# Sequence edits at the interface of a nanobody with YhbY

The starting design is a 123-residue nanobody modelled against YhbY, an RNA-binding ribosome assembly protein from Bacilli. Its three binding loops, CDR1 to CDR3, sit across two target helices and an adjoining loop.

Target sequence: MLINKQKKAIKKAAHHEKAILQIGKNGLKDELMEQIDQALEKRELVKISVLQNAGIETDQALEAIDQTLAPQFVYSIGHTIVLYRTSSEEKNQKLSKEIRALKNKGV

Starting design: EVQLVESGGGLVQAGGSLRLFCAASGFSFSFSIMAWLRQAPGKRREWVATIYANGRAIYADSVKDRFTISRDNAKNTVSLQMNSLKPEDTAIYFCARKTQYTYDTSVESFDYWGQGTQVTVSS

Predicted structure:
């Protein structure tokens, strides 16, 4: 479970990232869900834009992603969803190493 | 190519049980919403049960507590355990896929299904 210091650091890191995926006119389909999963495995932090023509509300998309992909931390600001999950591949664990260090450091 | 192949249908006496299977291929099964629908003779196709990618299941009122939908993501299969079968359960049963992450259970929300397997429940 992430502590508040770790959540704050994730939010700060997310400010510097651009949305790399969009939920657009084709909606939230299983192919896009798989792309989101793959992006989380590689990058550990992903921003997703929910476009006006998506046919799904931002909070509904967030719930579907949370239930399907089990991110460690998820939130939205406006029409943007932010996801964080530690990669299962150690070679990709760059942000998660920094985030884990905050818990050890602060205690 | 998306393929859904149903099996396990047959003739059974009222009160009996059957287990249906659906073999899926050609898509990202682990991220899919899967379902069973059925069509009785002379009737419209109706929704039976849905299983979400995380394993959560919902059921039509007519089959609740008698049927159990399950999935095996390692084998790309969906199954339907049907207990306490009634003659009104007689139908062709279809395995179906839903591509949109919505909670709509209308027949129109499912965009792929197989050829079906016949279940006949004798009185």
């Amino acid at each position: 479970m992430l502590i508040n210091k770790q959540k704050k650091a994730i939010k700060k890191a997310a400010h510097h990232e651009k949305a790399i995926l969009q939920i657009g006119k084709n909606g939230l389909k299983d192919e896009l869900m798989e792309q989101i999963d793959q992006a989380l495995e590689k990058r550990e932090l992903v921003k997703i834009s929910v476009l006006q023509n998506a046919g799904i509300e931002t909070d509904q998309a967030l719930e579907a992603i949370d239930q399907t992909l089990a991110p460690q931390f998820v939130y939205s600001i406006g029409h943007t969803i932010v996801l964080y999950r530690t990669s299962s591949e150690e070679k990709n664990q760059k942000l998660s190493k920094e985030i884990r260090a905050l818990k050890n450091k602060g205690v | 190519e998306v393929q859904l192949v149903e099996s396990g249908g047959g003739l059974v006496q009222a009160g009996g049980s059957l287990r249906l299977f659906c073999a899926a291929s050609g898509f990202s099964f682990s991220f899919s919403i899967m379902a069973w629908l059925r069509q009785a003779p002379g009737k419209r196709r109706e929704w039976v049960a849905t299983i979400y990618a995380n394993g959560r299941a919902i059921y039509a009122d007519s089959v609740k507590d008698r049927f159990t939908i399950s999935r095996d993501n390692a084998k790309n299969t969906v199954s339907l355990q049907m207990n306490s079968l009634k003659p009104e359960d007689t139908a062709i049963y279809f395995c179906a896929r839903k591509t949109q992450y919505t909670y709509d259970t209308s027949v129109e929300s499912f965009d792929y299904w197989g050829q079906g397997t016949q279940v006949t429940v004798s009185s």

Residues are numbered sequentially along each chain, without an antibody scheme. In CDR1, Ser28 and Ser32 hydrogen-bond to target Glu34 and Asp30, respectively, while Phe31 rests against both helices. Asn54 of CDR2 lies against target Gln67. In CDR3, Arg97 forms a salt bridge with target Asp30, and Tyr103 hydrogen-bonds to target Gln67. Between them, Thr99, Gln100 and Tyr101 make hydrogen bonds along the target backbone from Asn26 to Asp30.

All structures and outcomes here come from computational prediction, and none is measured. Each trial edits the binder in its best form so far, called the baseline.

Trial 1. Changing phenylalanine 31 to proline and arginine 97 to serine gives a predicted loss. The edits remove a ring lying against target Met33, Glu34, Asp37 and Leu69, along with the salt bridge to target Asp30. The variant cannot be placed reliably, and either edit could be responsible. The baseline stays.

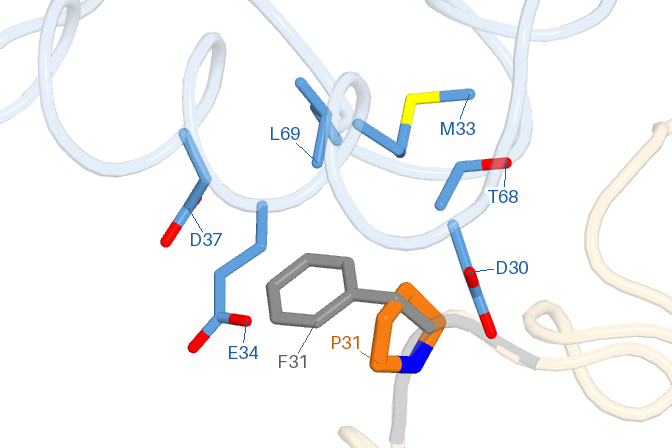
Phenylalanine 31 (gray) to proline (orange), overlaid on the baseline pose, with target residues including Met33, Glu34 and Leu69 in blue. Each close-up shows one of several predicted models, with close polar atoms joined by dashes; the discussion ignores those that don't recur across predictions.

Trial 2. Phenylalanine 31 to lysine produces a predicted loss and is dropped. Lysine could in principle pair with target Glu34 or Asp37, but no dependable binding arrangement emerges. A flexible, charged chain probably substitutes poorly for a ring against target Met33 and Leu69.

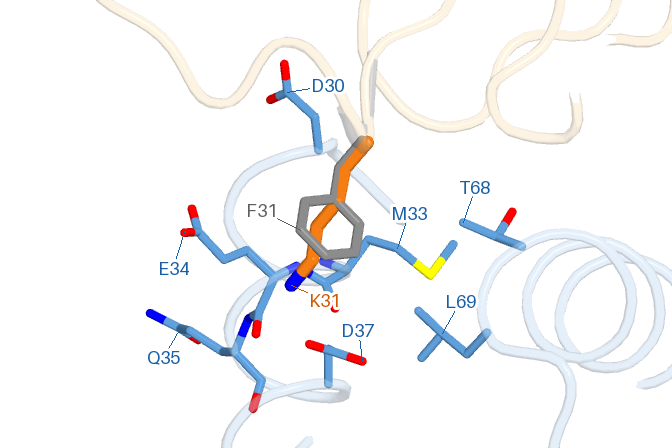
Phenylalanine 31 to lysine, overlaid on the baseline pose near target Met33, Glu34, Asp37 and Leu69.

Trial 3. Serine 32 to arginine leads to a predicted loss, leaving the baseline in place. The small CDR1 serine hydrogen-bonds to target Asp30, whereas the arginine's contacts are uncertain. Its charge suits aspartate, but it may be too long for a site where binder Arg97 already engages that residue.

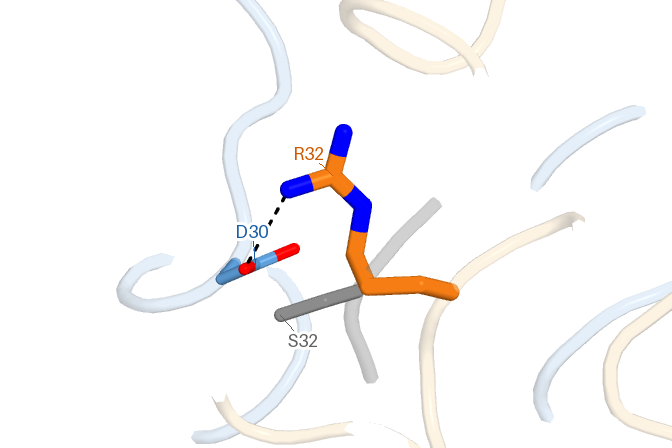
Serine 32 to arginine, beside target Asp30.

Trial 4. Tyrosine 103 to phenylalanine brings a predicted gain and enters the baseline. Without its hydroxyl, this CDR3 ring gives up the hydrogen bond to target Gln67 and instead lies against Glu63, Ala64 and Gln67 on the target helix. Close packing over the small alanine and its neighbours appears to be worth more than the polar contact.

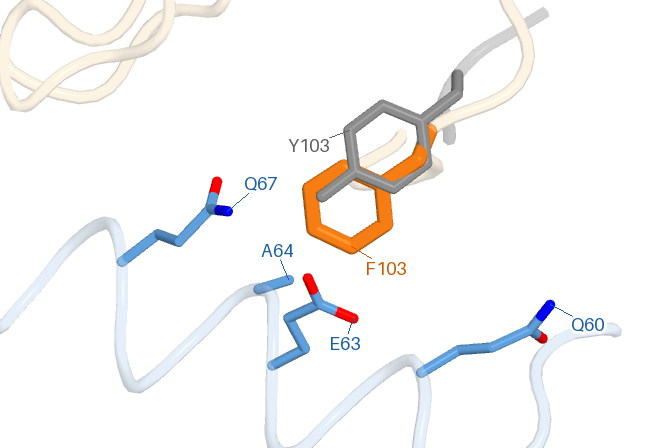
Tyrosine 103 to phenylalanine, with target Gln60, Glu63, Ala64 and Gln67.

Trial 5. Together, tyrosine 101 to valine and phenylalanine 103 to tyrosine cause a large predicted loss, and neither is kept. Baseline Tyr101 shares a backbone hydrogen bond with target Leu28 and nestles against Leu28, Lys29, Asp30 and Met33. The variant has no reliable placement. Reversing the previous gain probably contributes, and valine may be too short to cover the tyrosine's site, though its share is not isolated.

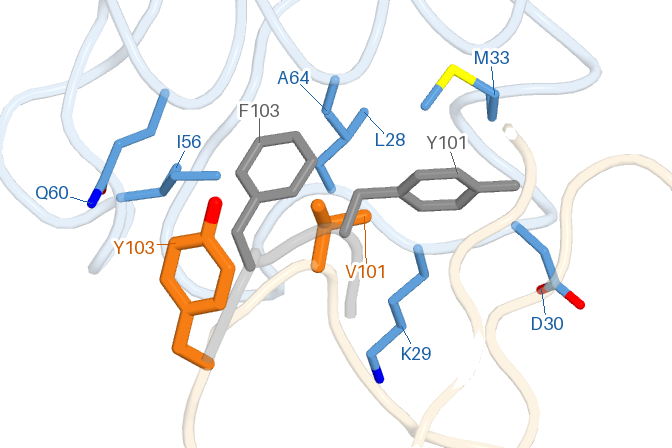
Tyrosine 101 to valine and phenylalanine 103 to tyrosine, with target residues including Leu28, Met33 and Ala64.

Trial 6. Tyrosine 101 to glycine results in a large predicted loss and is discarded. Glycine could still make the backbone bond to target Leu28, yet the modelled complex becomes uncertain. This suggests that the side chain matters, through its packing on the target loop and Met33 or by keeping CDR3 less flexible.

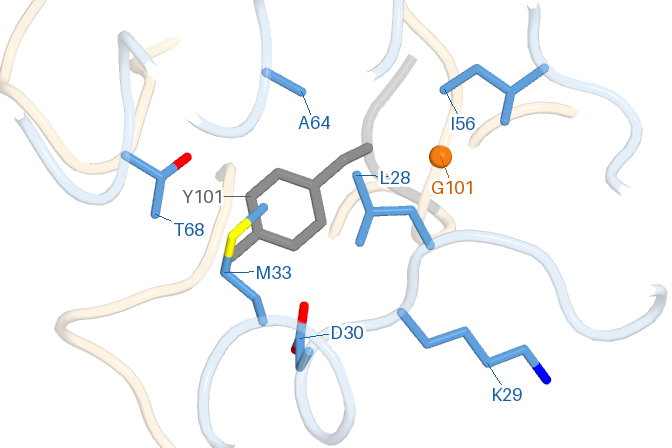
Tyrosine 101 to glycine, overlaid on the baseline pose near target Leu28, Lys29, Asp30 and Met33.

Trial 7. Pairing asparagine 54 to serine with tyrosine 101 to lysine gives a large predicted loss, so the baseline stands. Baseline Asn54 touches target Gln67 and hydrogen-bonds to its backbone. Serine may not reach as far, and lysine lacks the ring that rests on the target loop. The new contacts are unresolved, and the two effects cannot be separated.

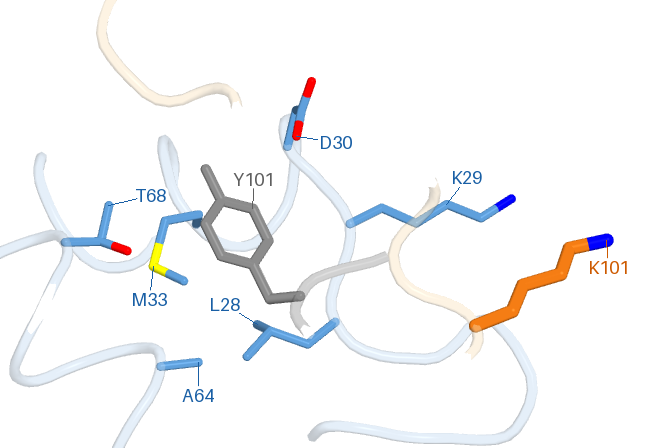
Tyrosine 101 to lysine, superimposed on the baseline pose beside target Leu28, Lys29, Asp30 and Met33.

Trial 8. With tyrosine 101 to arginine, the predicted loss is large and the edit is rejected. Arginine offers bulk and a possible partner for target Asp30, but the variant finds no convincing fit. The surface formed by target Leu28 and Met33 seems to suit an uncharged ring better.

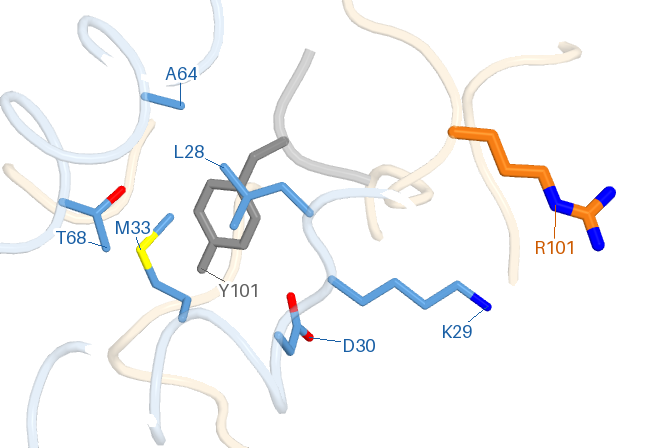
Tyrosine 101 to arginine, overlaid on the baseline pose near target Leu28, Lys29, Asp30 and Met33.

Trial 9. Phenylalanine 31 to histidine incurs a large predicted loss and is not retained. In this baseline, Phe31 contacts target Glu34, Asp37, Thr68 and Leu69, while histidine cannot be positioned with confidence. Its ring is smaller and more polar, so aromatic character alone appears insufficient.

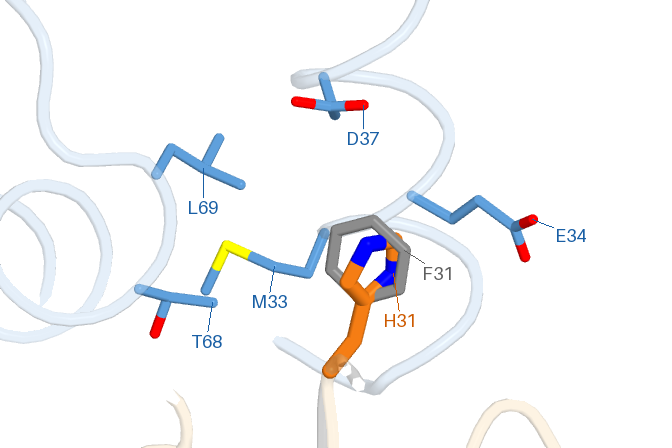
Phenylalanine 31 to histidine, laid over the baseline pose with target Glu34, Asp37, Thr68 and Leu69.

Trial 10. Combining arginine 97 to serine with tyrosine 101 to aspartate yields a large predicted loss, and both are dropped. CDR3 loses its salt bridge to target Asp30 and its ring against the target loop, while acquiring a charge that Asp30 could repel. Any of these could contribute, as the variant's contacts are unknown and neither edit is tested alone.

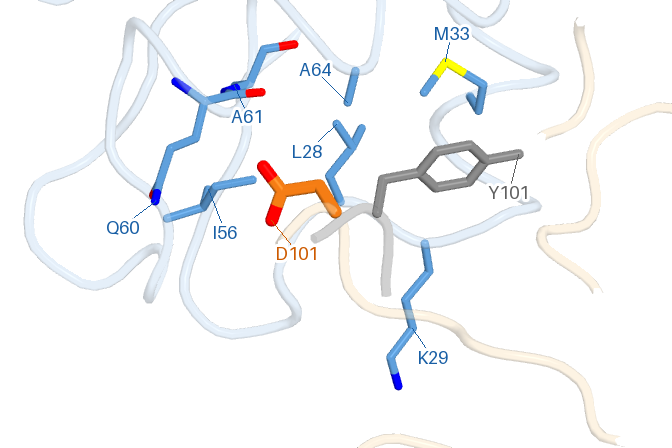
Tyrosine 101 to aspartate, overlaid on the baseline pose with target residues including Leu28, Lys29 and Met33.

Trial 11. Changing phenylalanine 103 to glycine causes a large predicted loss, so phenylalanine stays. No side chain remains to cover target Glu63, Ala64 and Gln67, and the binder's placement becomes unreliable. Lost helix packing is a likely cause, perhaps compounded by a looser CDR3.

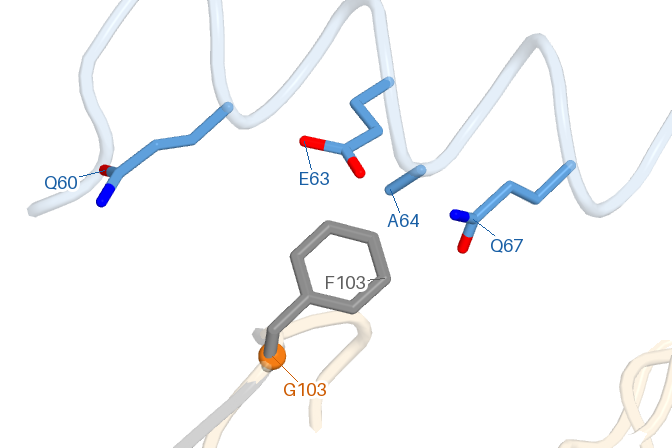
Phenylalanine 103 to glycine, beside target Gln60, Glu63, Ala64 and Gln67.

Trial 12. Asparagine 54 to arginine gives a predicted gain and is carried forward. The residue's hydrogen bond moves from the backbone of target Gln67 to that of Asp66. Arginine also forms a salt bridge with Asp66 and lies along target Gln67 and Ala70. Nearby, binder Arg56 gains a salt bridge to target Glu63, so better charge pairing between CDR2 and this acidic stretch may explain the result.

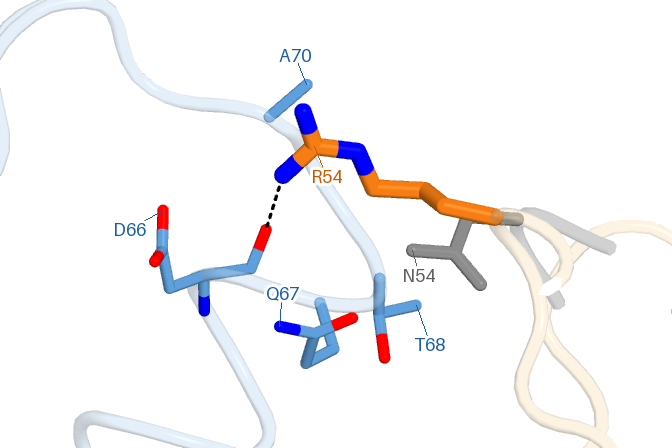
Asparagine 54 to arginine, with target Asp66, Gln67, Thr68 and Ala70.

Trial 13. Serine 28 to threonine yields a predicted gain, and this variant becomes the baseline. Both residues hydrogen-bond to target Glu34, so the contacts do not explain the difference. The branched side chain may help steady CDR1.

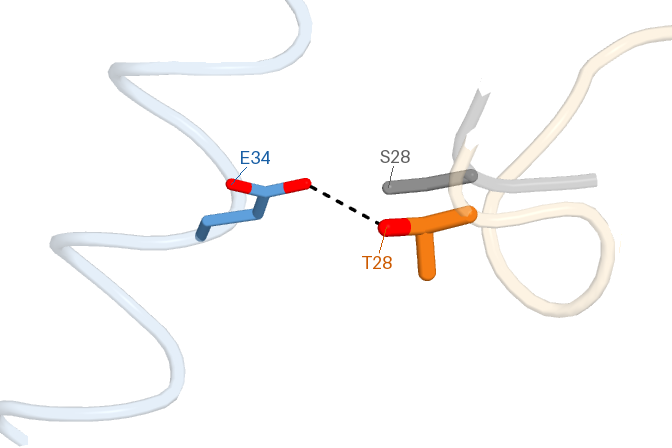
Serine 28 to threonine, beside target Glu34.

Trial 14. For phenylalanine 31 to asparagine, the outcome is a large predicted loss, and the baseline holds. Phe31 here spans target Met33, Glu34, Asp37, Thr68 and Leu69. The asparagine variant has no well-defined fit, plausibly because a short polar amide cannot fill that space between the helices.

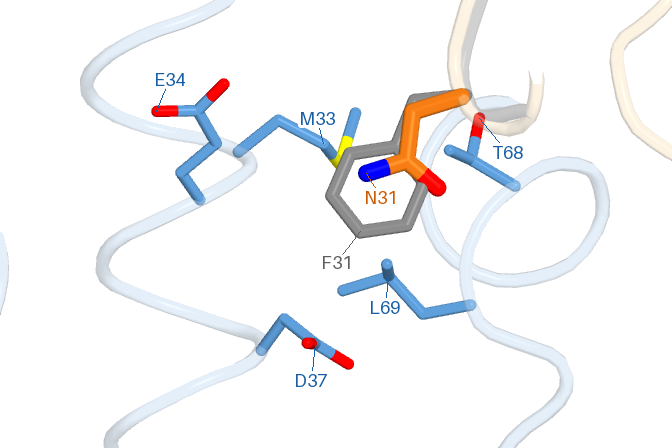
Phenylalanine 31 to asparagine, overlaid on the baseline pose near target Met33, Glu34, Asp37, Thr68 and Leu69.

Trial 15. Alanine 53 to threonine produces a large predicted loss and is set aside. This CDR2 alanine sits directly against target Thr68. A branched side chain may crowd the contact, although the variant's structure is too uncertain to establish a clash.

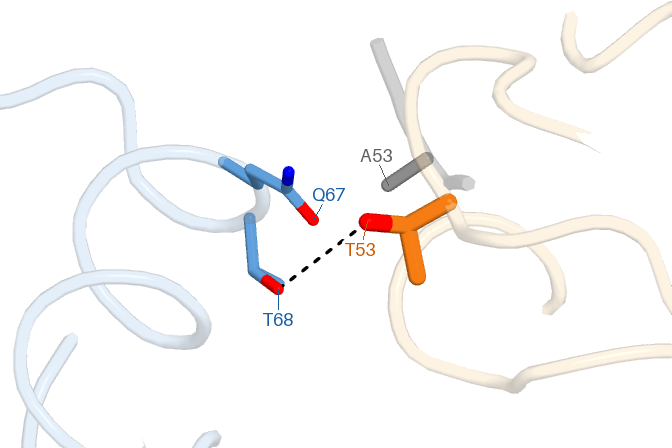
Alanine 53 to threonine, with target Gln67 and Thr68.

Trial 16. Arginine 54 to asparagine and threonine 99 to valine together bring a predicted gain, and both join the baseline. Position 54 gives up its hydrogen bond to the target Asp66 backbone and its contact with Ala70, but still touches Gln67. Its earlier salt bridge is already absent before this edit. In CDR3, Thr99 only grazes target Leu28, Lys29 and Asp30, whereas the similarly shaped, nonpolar valine settles against Lys29. Packing on the lysine's hydrocarbon chain may offset the lost CDR2 contacts, but neither edit can be credited alone.

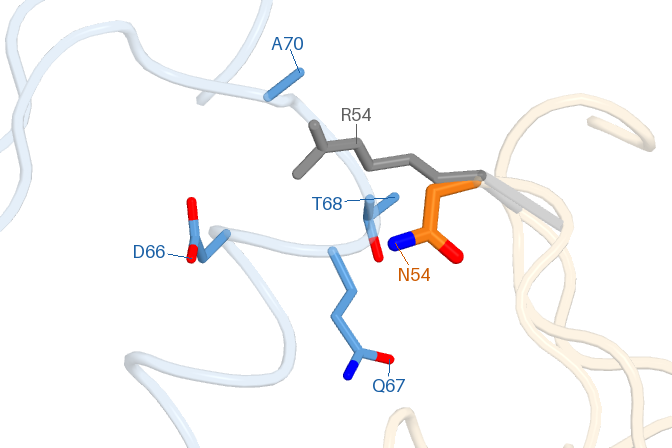
Arginine 54 to asparagine, with target Asp66, Gln67, Thr68 and Ala70.

Trial 17. Phenylalanine 31 to arginine ends in a large predicted loss and is not adopted. The ring's contacts with target Met33, Glu34, Asp37, Thr68 and Leu69 have no reliably modelled replacement. As with lysine, a positive charge near the two acids apparently cannot make up for lost nonpolar packing.

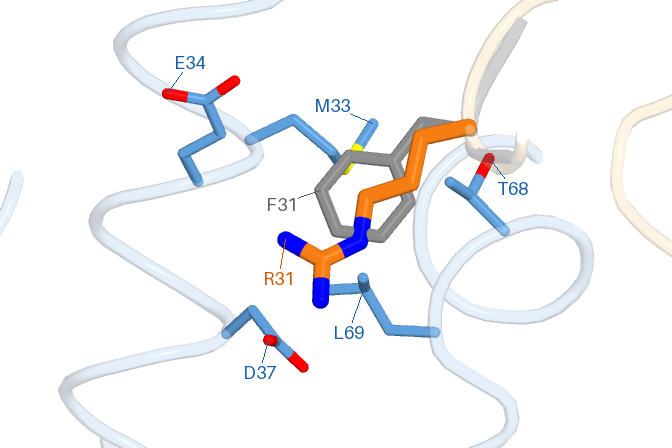
Phenylalanine 31 to arginine, superimposed on the baseline pose near target Met33, Glu34, Asp37, Thr68 and Leu69.

Trial 18. Alanine 53 to tyrosine gives a large predicted loss, leaving the baseline unchanged. A bulky ring replaces the methyl group against target Thr68, and the binder no longer docks convincingly. Taken with the threonine result, this suggests there is little spare room here.

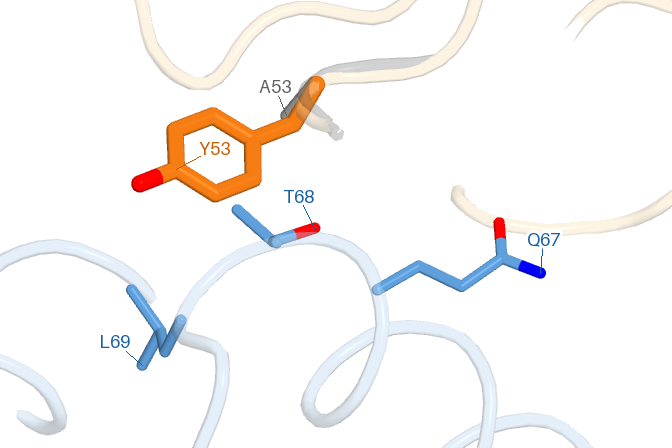
Alanine 53 to tyrosine, overlaid on the baseline pose beside target Gln67, Thr68 and Leu69.

The best design of the series is the variant from trial 16. It differs from the start by serine 28 to threonine, threonine 99 to valine and tyrosine 103 to phenylalanine. Its predicted gain over the start is large, and its interface is modelled with confidence.

Final design: EVQLVESGGGLVQAGGSLRLFCAASGFTFSFSIMAWLRQAPGKRREWVATIYANGRAIYADSVKDRFTISRDNAKNTVSLQMNSLKPEDTAIYFCARKVQYTFDTSVESFDYWGQGTQVTVSS

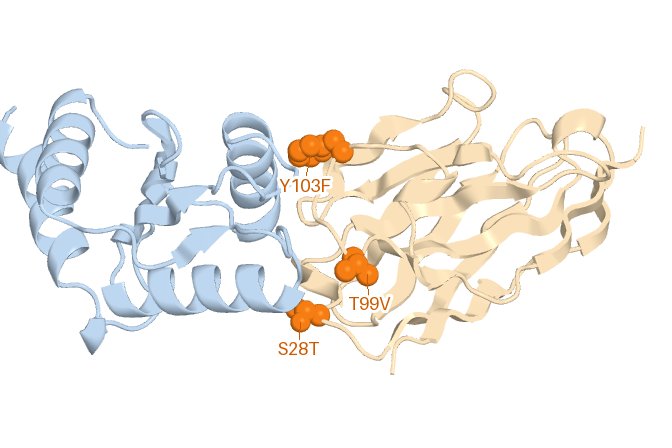
The final complex, with the target in pale blue, the binder in pale orange and side chains that differ from the start as orange spheres.

Against this face of YhbY, the predictions favor an interface carried by three aromatic binder residues. Phe31 bridges the target helices around Met33 and Leu69, Tyr101 lies along the target loop at Leu28 and Lys29, and Phe103 covers target Glu63, Ala64 and Gln67, where it does better without a hydroxyl.

Around these rings, the favored design uses Thr28 to hydrogen-bond with target Glu34 and keeps small residues at binder positions 32 and 53. It also has Arg97 paired with target Asp30 and Val99 against target Lys29, though neither is tested alone, and an unvaried Gln100 bonded to the target loop's backbone. Binder position 54 accommodates asparagine or arginine. The predictions disfavor polar or charged replacements for Phe31, glycine or arginine in place of Tyr101, removal of the Phe103 ring, and added bulk at positions 32 and 53. Although the site is acidic, added positive charge is predicted to help only at position 54 among those tried, where it displaces no aromatic packing.